Mutating a minibinder against a Puppervirus DUF7352 protein

The target was a DUF7352 domain-containing protein from Puppervirus, possibly a single domain of it: MSNVILKYRALIAYDMPILSPGGRIVRWLSAAIQEPELPKLVTLWAEVEEEPQDAPGSAPDVTVLGRFTGAPLLGNEGAHIATVTSGGHTWHLFSPRDPEYHFVDPYRPSDSFRPTGFHKP

The starting design was an 89-residue minibinder: MEEEYLEEMLKVYKEAIRKTDIDKNSVLILQGRGGGVRVIVSVFRDKKGDLVADLKIERLDEKVSDDKISKIAARILEELNEELEEVEQ

Predicted complex (target, then binder):
């Protein structure tokens, strides 16, 4: 099985859903701020098990959790990915060990709408 | 008003798309909340090198109808498709 390293840019938040069209995210490697003019946009690198891209939205969602310095932890954060500083704030990023962990949130609907992606005609 | 959150969300999305170089090895993930939904967008290049997007909308408020979700999706897809075409120029 051949894996590759892919780059994901996402808006830093307490709960950061990541859609991975290129394949299954195996593990997070690191994170950094690469676009300082967009201080909430973080770059994350992951080891990815590639899949053929026949249609958009192929891989299962994963979640990255963000926490400020001093914020209380809930205990479900999992492994630390990286700590980044941007816009005068320091964020600690985590990867929950169980991808299904976020599916037990009682206020998250199971009926997500997912239309076909964009493409050129 | 209800559509103010969409206007703000799309402005942030379009700015990120314009300012981020998206190559074959990178994905741009954008998200926002408002009007009882969470909107998640993945912008990436397919195997042909074309700039494409995937959209997911999560219902956060049970009172939000399927019709409203469909209208939000259509609005976002229309606006983002226009932006992706302009970036490809």
């Amino acid at each position: 099985m051949s894996n590759v390293i892919l780059k994901y840019r996402a808006l830093i938040a307490y709960d950061m859903p990541i859609l991975s069209p290129g394949g299954r995210i195996v593990r997070w490697l690191s994170a950094a701020i690469q676009e300082p003019e967009l201080p909430k946009l973080v770059t994350l690198w992951a080891e990815v098990e590639e899949e053929p891209q026949d249609a958009p939205g192929s891989a299962p969602d994963v979640t990255v959790l963000g926490r400020f310095t001093g914020a209380p932890l809930l205990g479900n954060e999992g492994a630390h990915i990286a700590t980044v500083t941007s816009g005068g704030h320091t964020w600690h990023l985590f990867s929950p060990r169980d991808p299904e962990y976020h599916f037990v949130d009682p206020y998250r609907p199971s009926d997500s709408f997912r239309p076909t992606g964009f493409h050129k005609p | 008003m209800e559509e103010e959150y969409l206007e703000e969300m799309l402005k942030v999305y379009k700015e990120a798309i314009r300012k981020t170089d998206i190559d074959k090895n990178s994905v741009l993930i954008l998200q926002g909340r408002g009007g009882g939904v969470r909107v998640i967008v993945s912008v990436f290049r397919d195997k042909k090198g074309d700039l494409v997007a995937d959209l997911k909308i999560e219902r956060l408020d049970e009172k939000v109808s399927d019709d409203k979700i469909s209208k939000i999706a259509a609005r976002i897809l229309e606006e983002l498709n226009e932006e992706l075409e302009e970036v490809e120029q």

The binder's first strand paired with the target's strand at K7 and R9. Its sheet covered target P17, L19 and P21, its first helix met target L38, and its second helix lay along target F113 to F118. All structures and binding effects here were predicted by computer, and none was measured. Each mutant was built on, and compared with, the incumbent, the best design up to that point.

We began with Q31I/V52A/D54V, and the predicted effect was negative. In the binder's first strand, Q31 had hydrogen-bonded to the backbone of target D15. Isoleucine touched target M16 and P17 but could not make that bond, and binder R33 lost its salt bridge to D15. In the third strand, A52 let go of target H119, while V54 found target L19 and P56. The added hydrophobic contacts may not have repaid the polar losses.

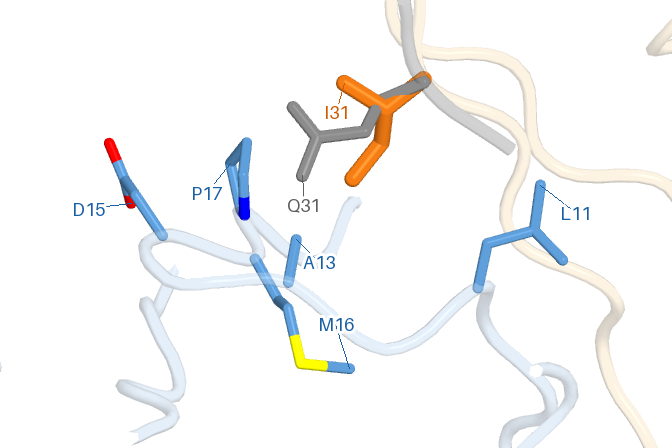
Q31I near target D15, M16 and P17, with the old side chain in gray, the new one in orange and the target in blue. Here and below, any dashes link polar atoms that lie close in one sampled model; only those that persist from model to model count as bonds in the text.

For I29L/Q31I/D54V, the predicted effect was strongly negative. No reliable bound arrangement emerged. Binder I29 had bonded through its backbone to target R9 and rested against A10, I18 and L19. Since the other two mutations had appeared in the milder first mutant, suspicion fell on leucine, which favors strands less than isoleucine does. V52A was also absent, however, so the comparison was imperfect.

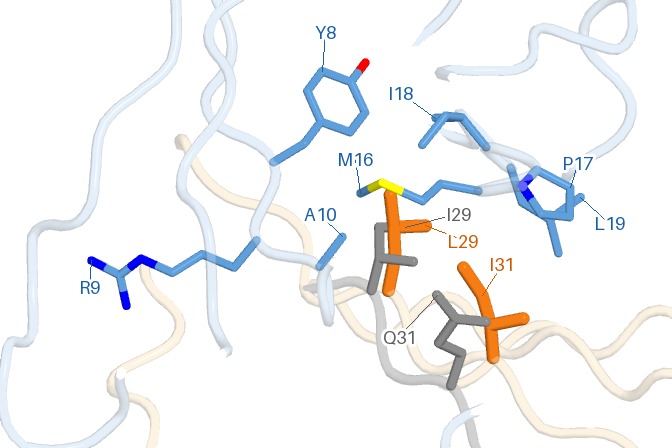
I29L and Q31I with target Y8 to A10 and M16 to L19.

A16L/F44Y had a positive predicted effect. In the binder's first helix, A16 had only grazed target L38, whereas leucine reached both L38 and L11, plausibly filling a hydrophobic gap. Binder L30 gave up its own contact with L11. In the second strand, tyrosine lay against target P21 as phenylalanine had. The contacts pointed toward position 16, but both mutations went forward in the new incumbent.

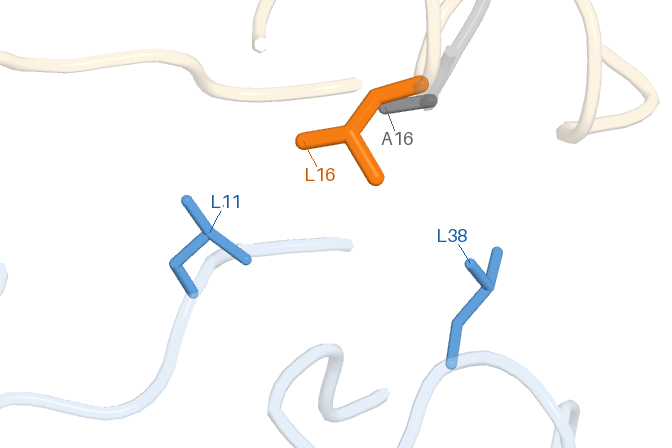
A16L beside target L11 and L38.

T20V/I40T/D54N left the prediction essentially unchanged, and the incumbent stayed. Valine in the binder's loop only brushed target R9, where T20 had rested, and N54 lost the contact D54 now made with target F118. In the second strand, T40 kept isoleucine's contacts with target P17 and L19, perhaps because threonine is similarly branched.

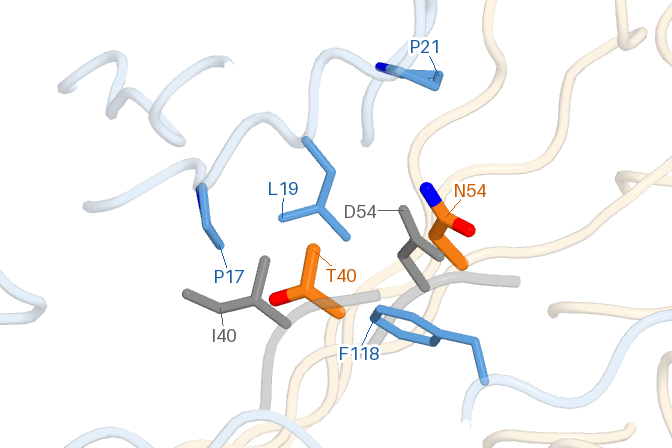
I40T and D54N with target P17, L19, P21 and F118.

The predicted effect of L55Y/E58S/I69L was neutral. The binder shifted, position 55 in its third strand left target P115, position 58 lost a faint touch on target S112, and position 69 in its second helix left target F113. New contacts from binder S42 to target L19 and P21 may have compensated.

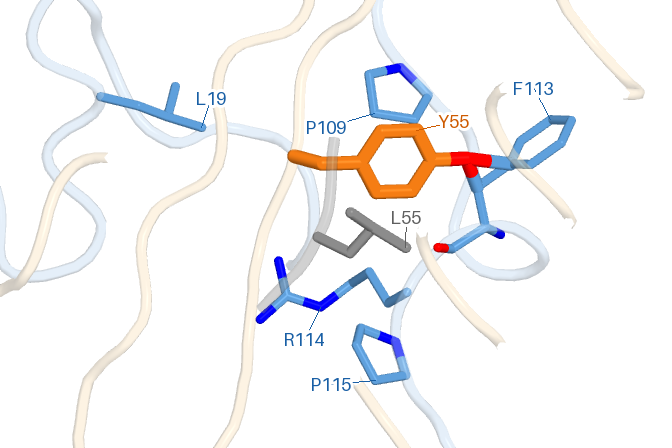
L55Y with target L19, F113 and P115.

A73Y/L77M also came out neutral in the prediction. In the incumbent, these second-helix positions offered little beyond A73 grazing target P115. The binder moved, and neither replacement found a lasting partner, so the added bulk apparently went unused.

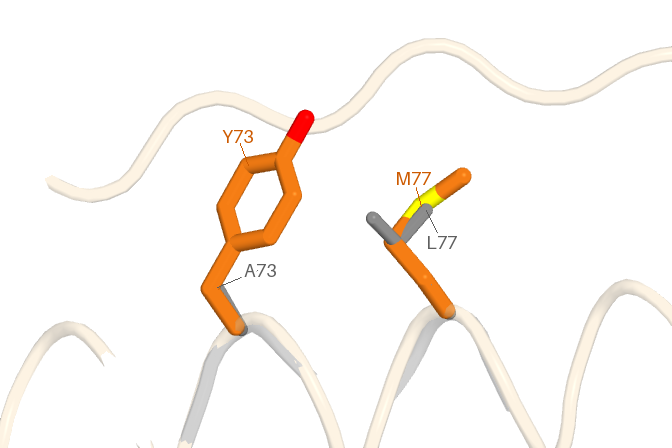
A73Y and L77M, with the old binder laid onto the new pose and no target residue close enough to draw.

With R59K/L84F/E88I, the predicted effect was again negligible. Binder R59 had formed a salt bridge with target D111, which lysine did not keep despite its charge. Positions 84 and 88 in the second helix had no stable target contact before or after. The binder repositioned and its Y13 reached target F118, possibly offsetting the loss.

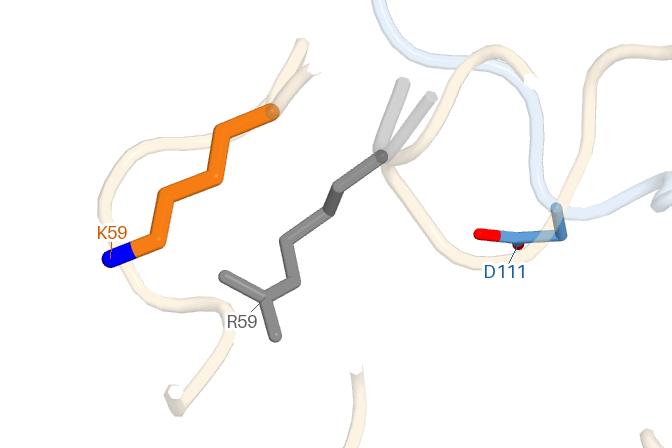
R59K beside target D111.

Next came I40D/L55I/E88L, with a large negative predicted effect. The binder shifted, D40 kept target L19 but lost P17, I55 lost target P115, and position 88 stayed out of contact. Earlier mutants had tolerated threonine at 40 and the loss of P115 from 55. The likeliest problem was therefore a charged aspartate against a hydrophobic patch, where shedding water is costly.

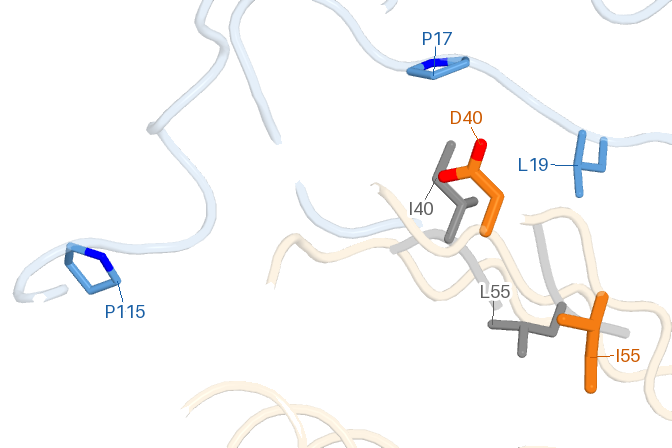
I40D and L55I with target P17, L19 and P115.

S42N/N81Y/E85Q produced a sharply negative predicted effect. In the binder's second strand, S42 had skimmed target L19 and P21, and asparagine now hydrogen-bonded to the L19 backbone. In the second helix, Y81 gained target F118, while position 85 remained unengaged. Binder I29 lost target L19, but that had also happened in a neutral mutant. The contacts did not explain this result.

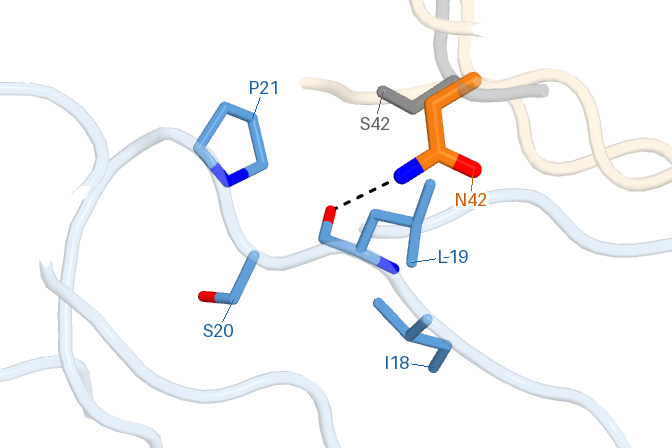
S42N beside target I18 to P21.

R38F/L84M made no real difference to the prediction. At binder position 38, in the second strand, phenylalanine kept arginine's contact with target P17 and added F103. Position 84 still had no steady partner. As the binder shifted, its Q31 moved its hydrogen bond from the backbone of target D15 to that of L11.

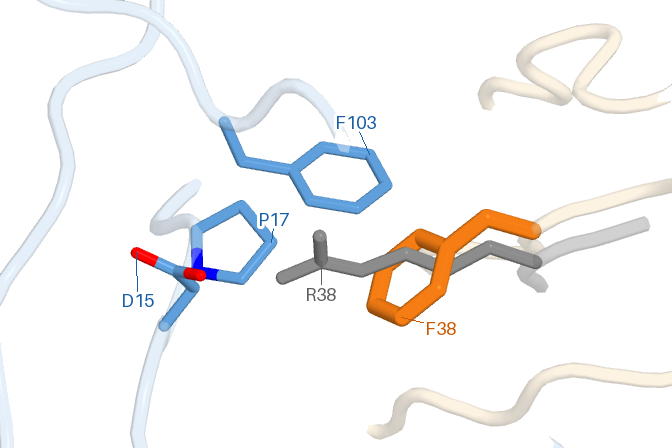
R38F with target D15, P17 and F103.

For R38W/N81Q, the predicted effect was likewise neutral. Tryptophan covered target P17 and reached H102, position 81 stayed clear of the target, and the repositioned binder lost its L16 contact with target L38. Position 38 seemed to accept various large side chains that could lie over the proline.

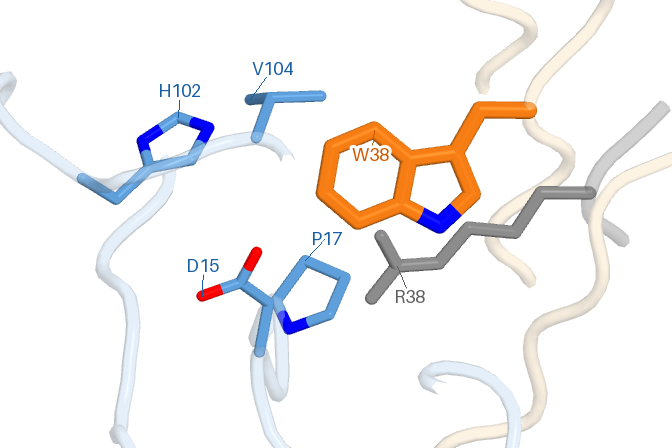
R38W with target D15, P17, H102 and V104.

The predicted effect of L16I/L28G was heavily negative. Isoleucine kept target L11 but traded L38 for L41. In the binder's first strand, L28 had lain along target R9, which glycine hardly reached, and binder D21 lost its backbone hydrogen bond to R9. Glycine may have loosened the pairing strand, although isoleucine's poorer fit to a helix could also have contributed.

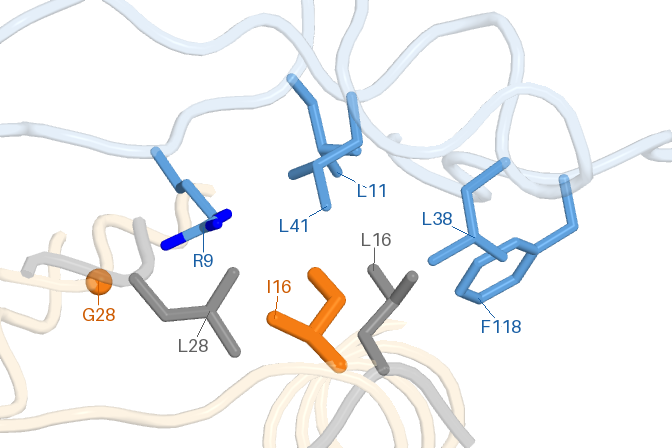
L16I and L28G with target R9, L11, L38 and L41.

D21N/R59S/L77H was predicted to have little effect. Binder N21 retained the bond to target R9, as one might expect of a backbone interaction. S59 lost the salt bridge to target D111, and position 77 remained without a partner. The binder shifted, bringing its Y5 and M9 onto target F113, which may have balanced the loss.

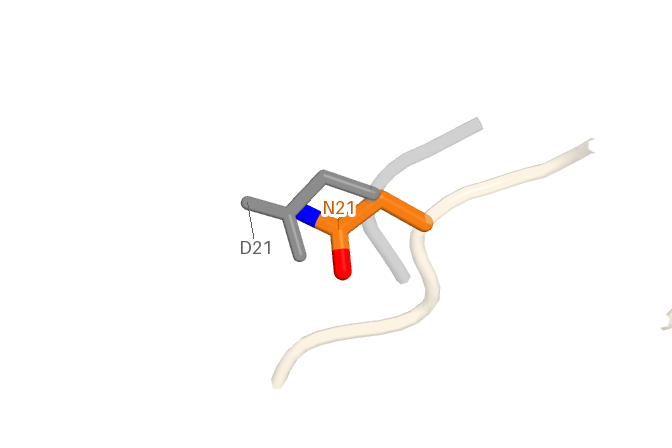
D21N, with no target residue close enough to draw.

For V52A/L60F/E85D, the predicted effect was positive. Positions 52 and 85 had no lasting target contact on either side of the change. In the loop after the binder's third strand, L60 had just brushed target Y107, but phenylalanine settled against Y107, R108 and P109. A flat aromatic ring suits tyrosine, proline and the stem of arginine, making L60F the probable contributor. All three mutations passed into the new incumbent.

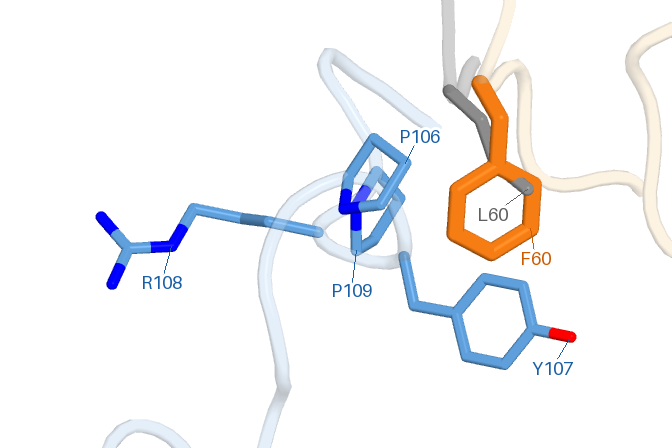
L60F beside target P106 to P109.

V27Q/L28D gave a negative predicted effect. Binder Q27 kept the backbone pairing with target K7 and R9, but exchanged valine's contact with P21 for a hydrogen bond to the S20 backbone. D28 gained a salt bridge with target R9, yet binder T20 and D21 lost their hold on that arginine, and I29 left target A10. Hydrophobic side chains seemed to seat this strand better than polar ones.

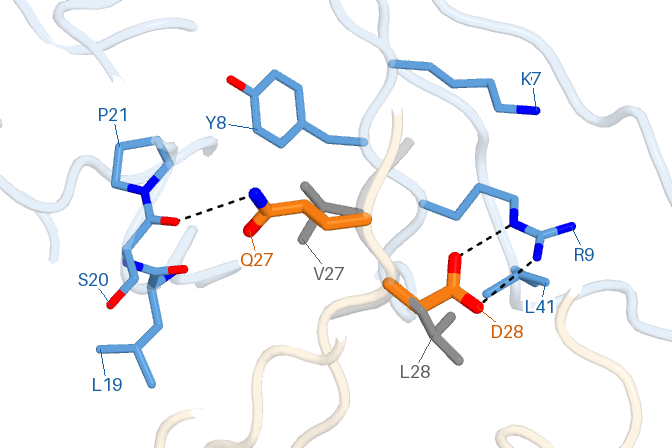
V27Q and L28D with target K7 to R9 and L19 to P21.

L16A/F60L/D85E restored three starting residues, and its predicted effect was negative. Alanine lost target L11 and scarcely reached L38, though binder L30 regained L11. Leucine at 60 left target Y107 to P109, and position 85 again had no stable contact. This supported the value of L16 and F60 without separating their contributions.

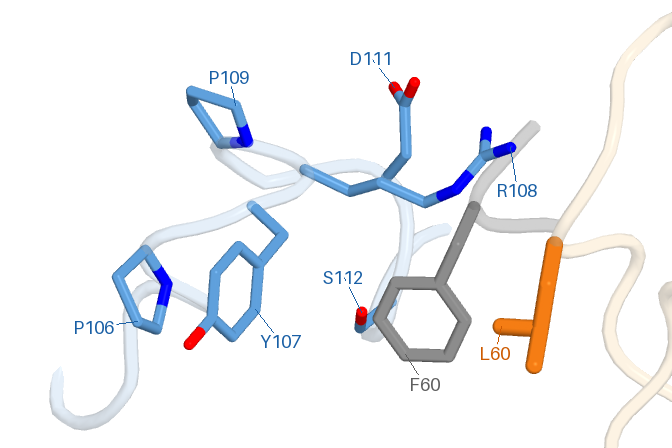
F60L with target P106 to P109, D111 and S112.

The best design overall was the start plus A16L/F44Y/V52A/L60F/E85D, with a confidently modelled interface and better predicted binding than the start: MEEEYLEEMLKVYKELIRKTDIDKNSVLILQGRGGGVRVIVSVYRDKKGDLAADLKIERFDEKVSDDKISKIAARILEELNEELDEVEQ

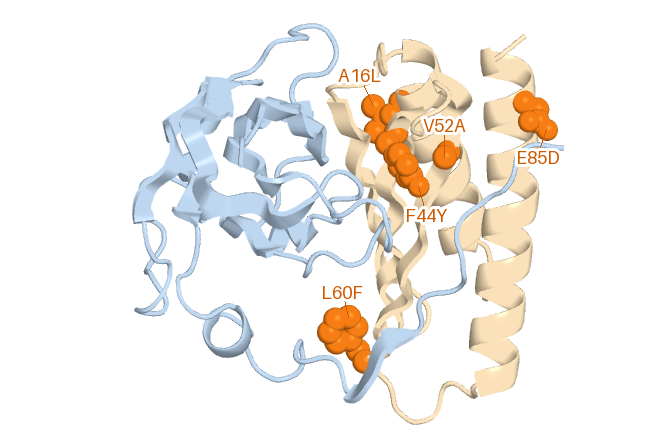
The final complex, with the target in pale blue, the binder in pale orange and the side chains that differ from the start as orange spheres.

So what did this target want? The predictions favored a binder strand paired with target K7 and R9, carrying hydrophobic V27, L28 and I29, with Q31 and R33 beside it making polar contacts to target D15. The final model also paired binder I57 and R59 with the backbone of target F113, S110 and D111. Around these strands, the predictions favored leucine at binder position 16 against target L11 and L38, phenylalanine at 60 against target Y107 to P109, and an uncharged, branched residue at 40 over target P17 and L19. Binder positions 38 and 59 were more forgiving, and extra bulk in the second helix brought no predicted gain.

Judging from mutants that each carried several changes, the things to avoid were glycine or polar residues at binder positions 27 and 28, leucine at 29, aspartate at 40, and the Q31I/D54V and S42N/N81Y/E85Q combinations. A new hydrogen bond or salt bridge was no assurance of better predicted binding.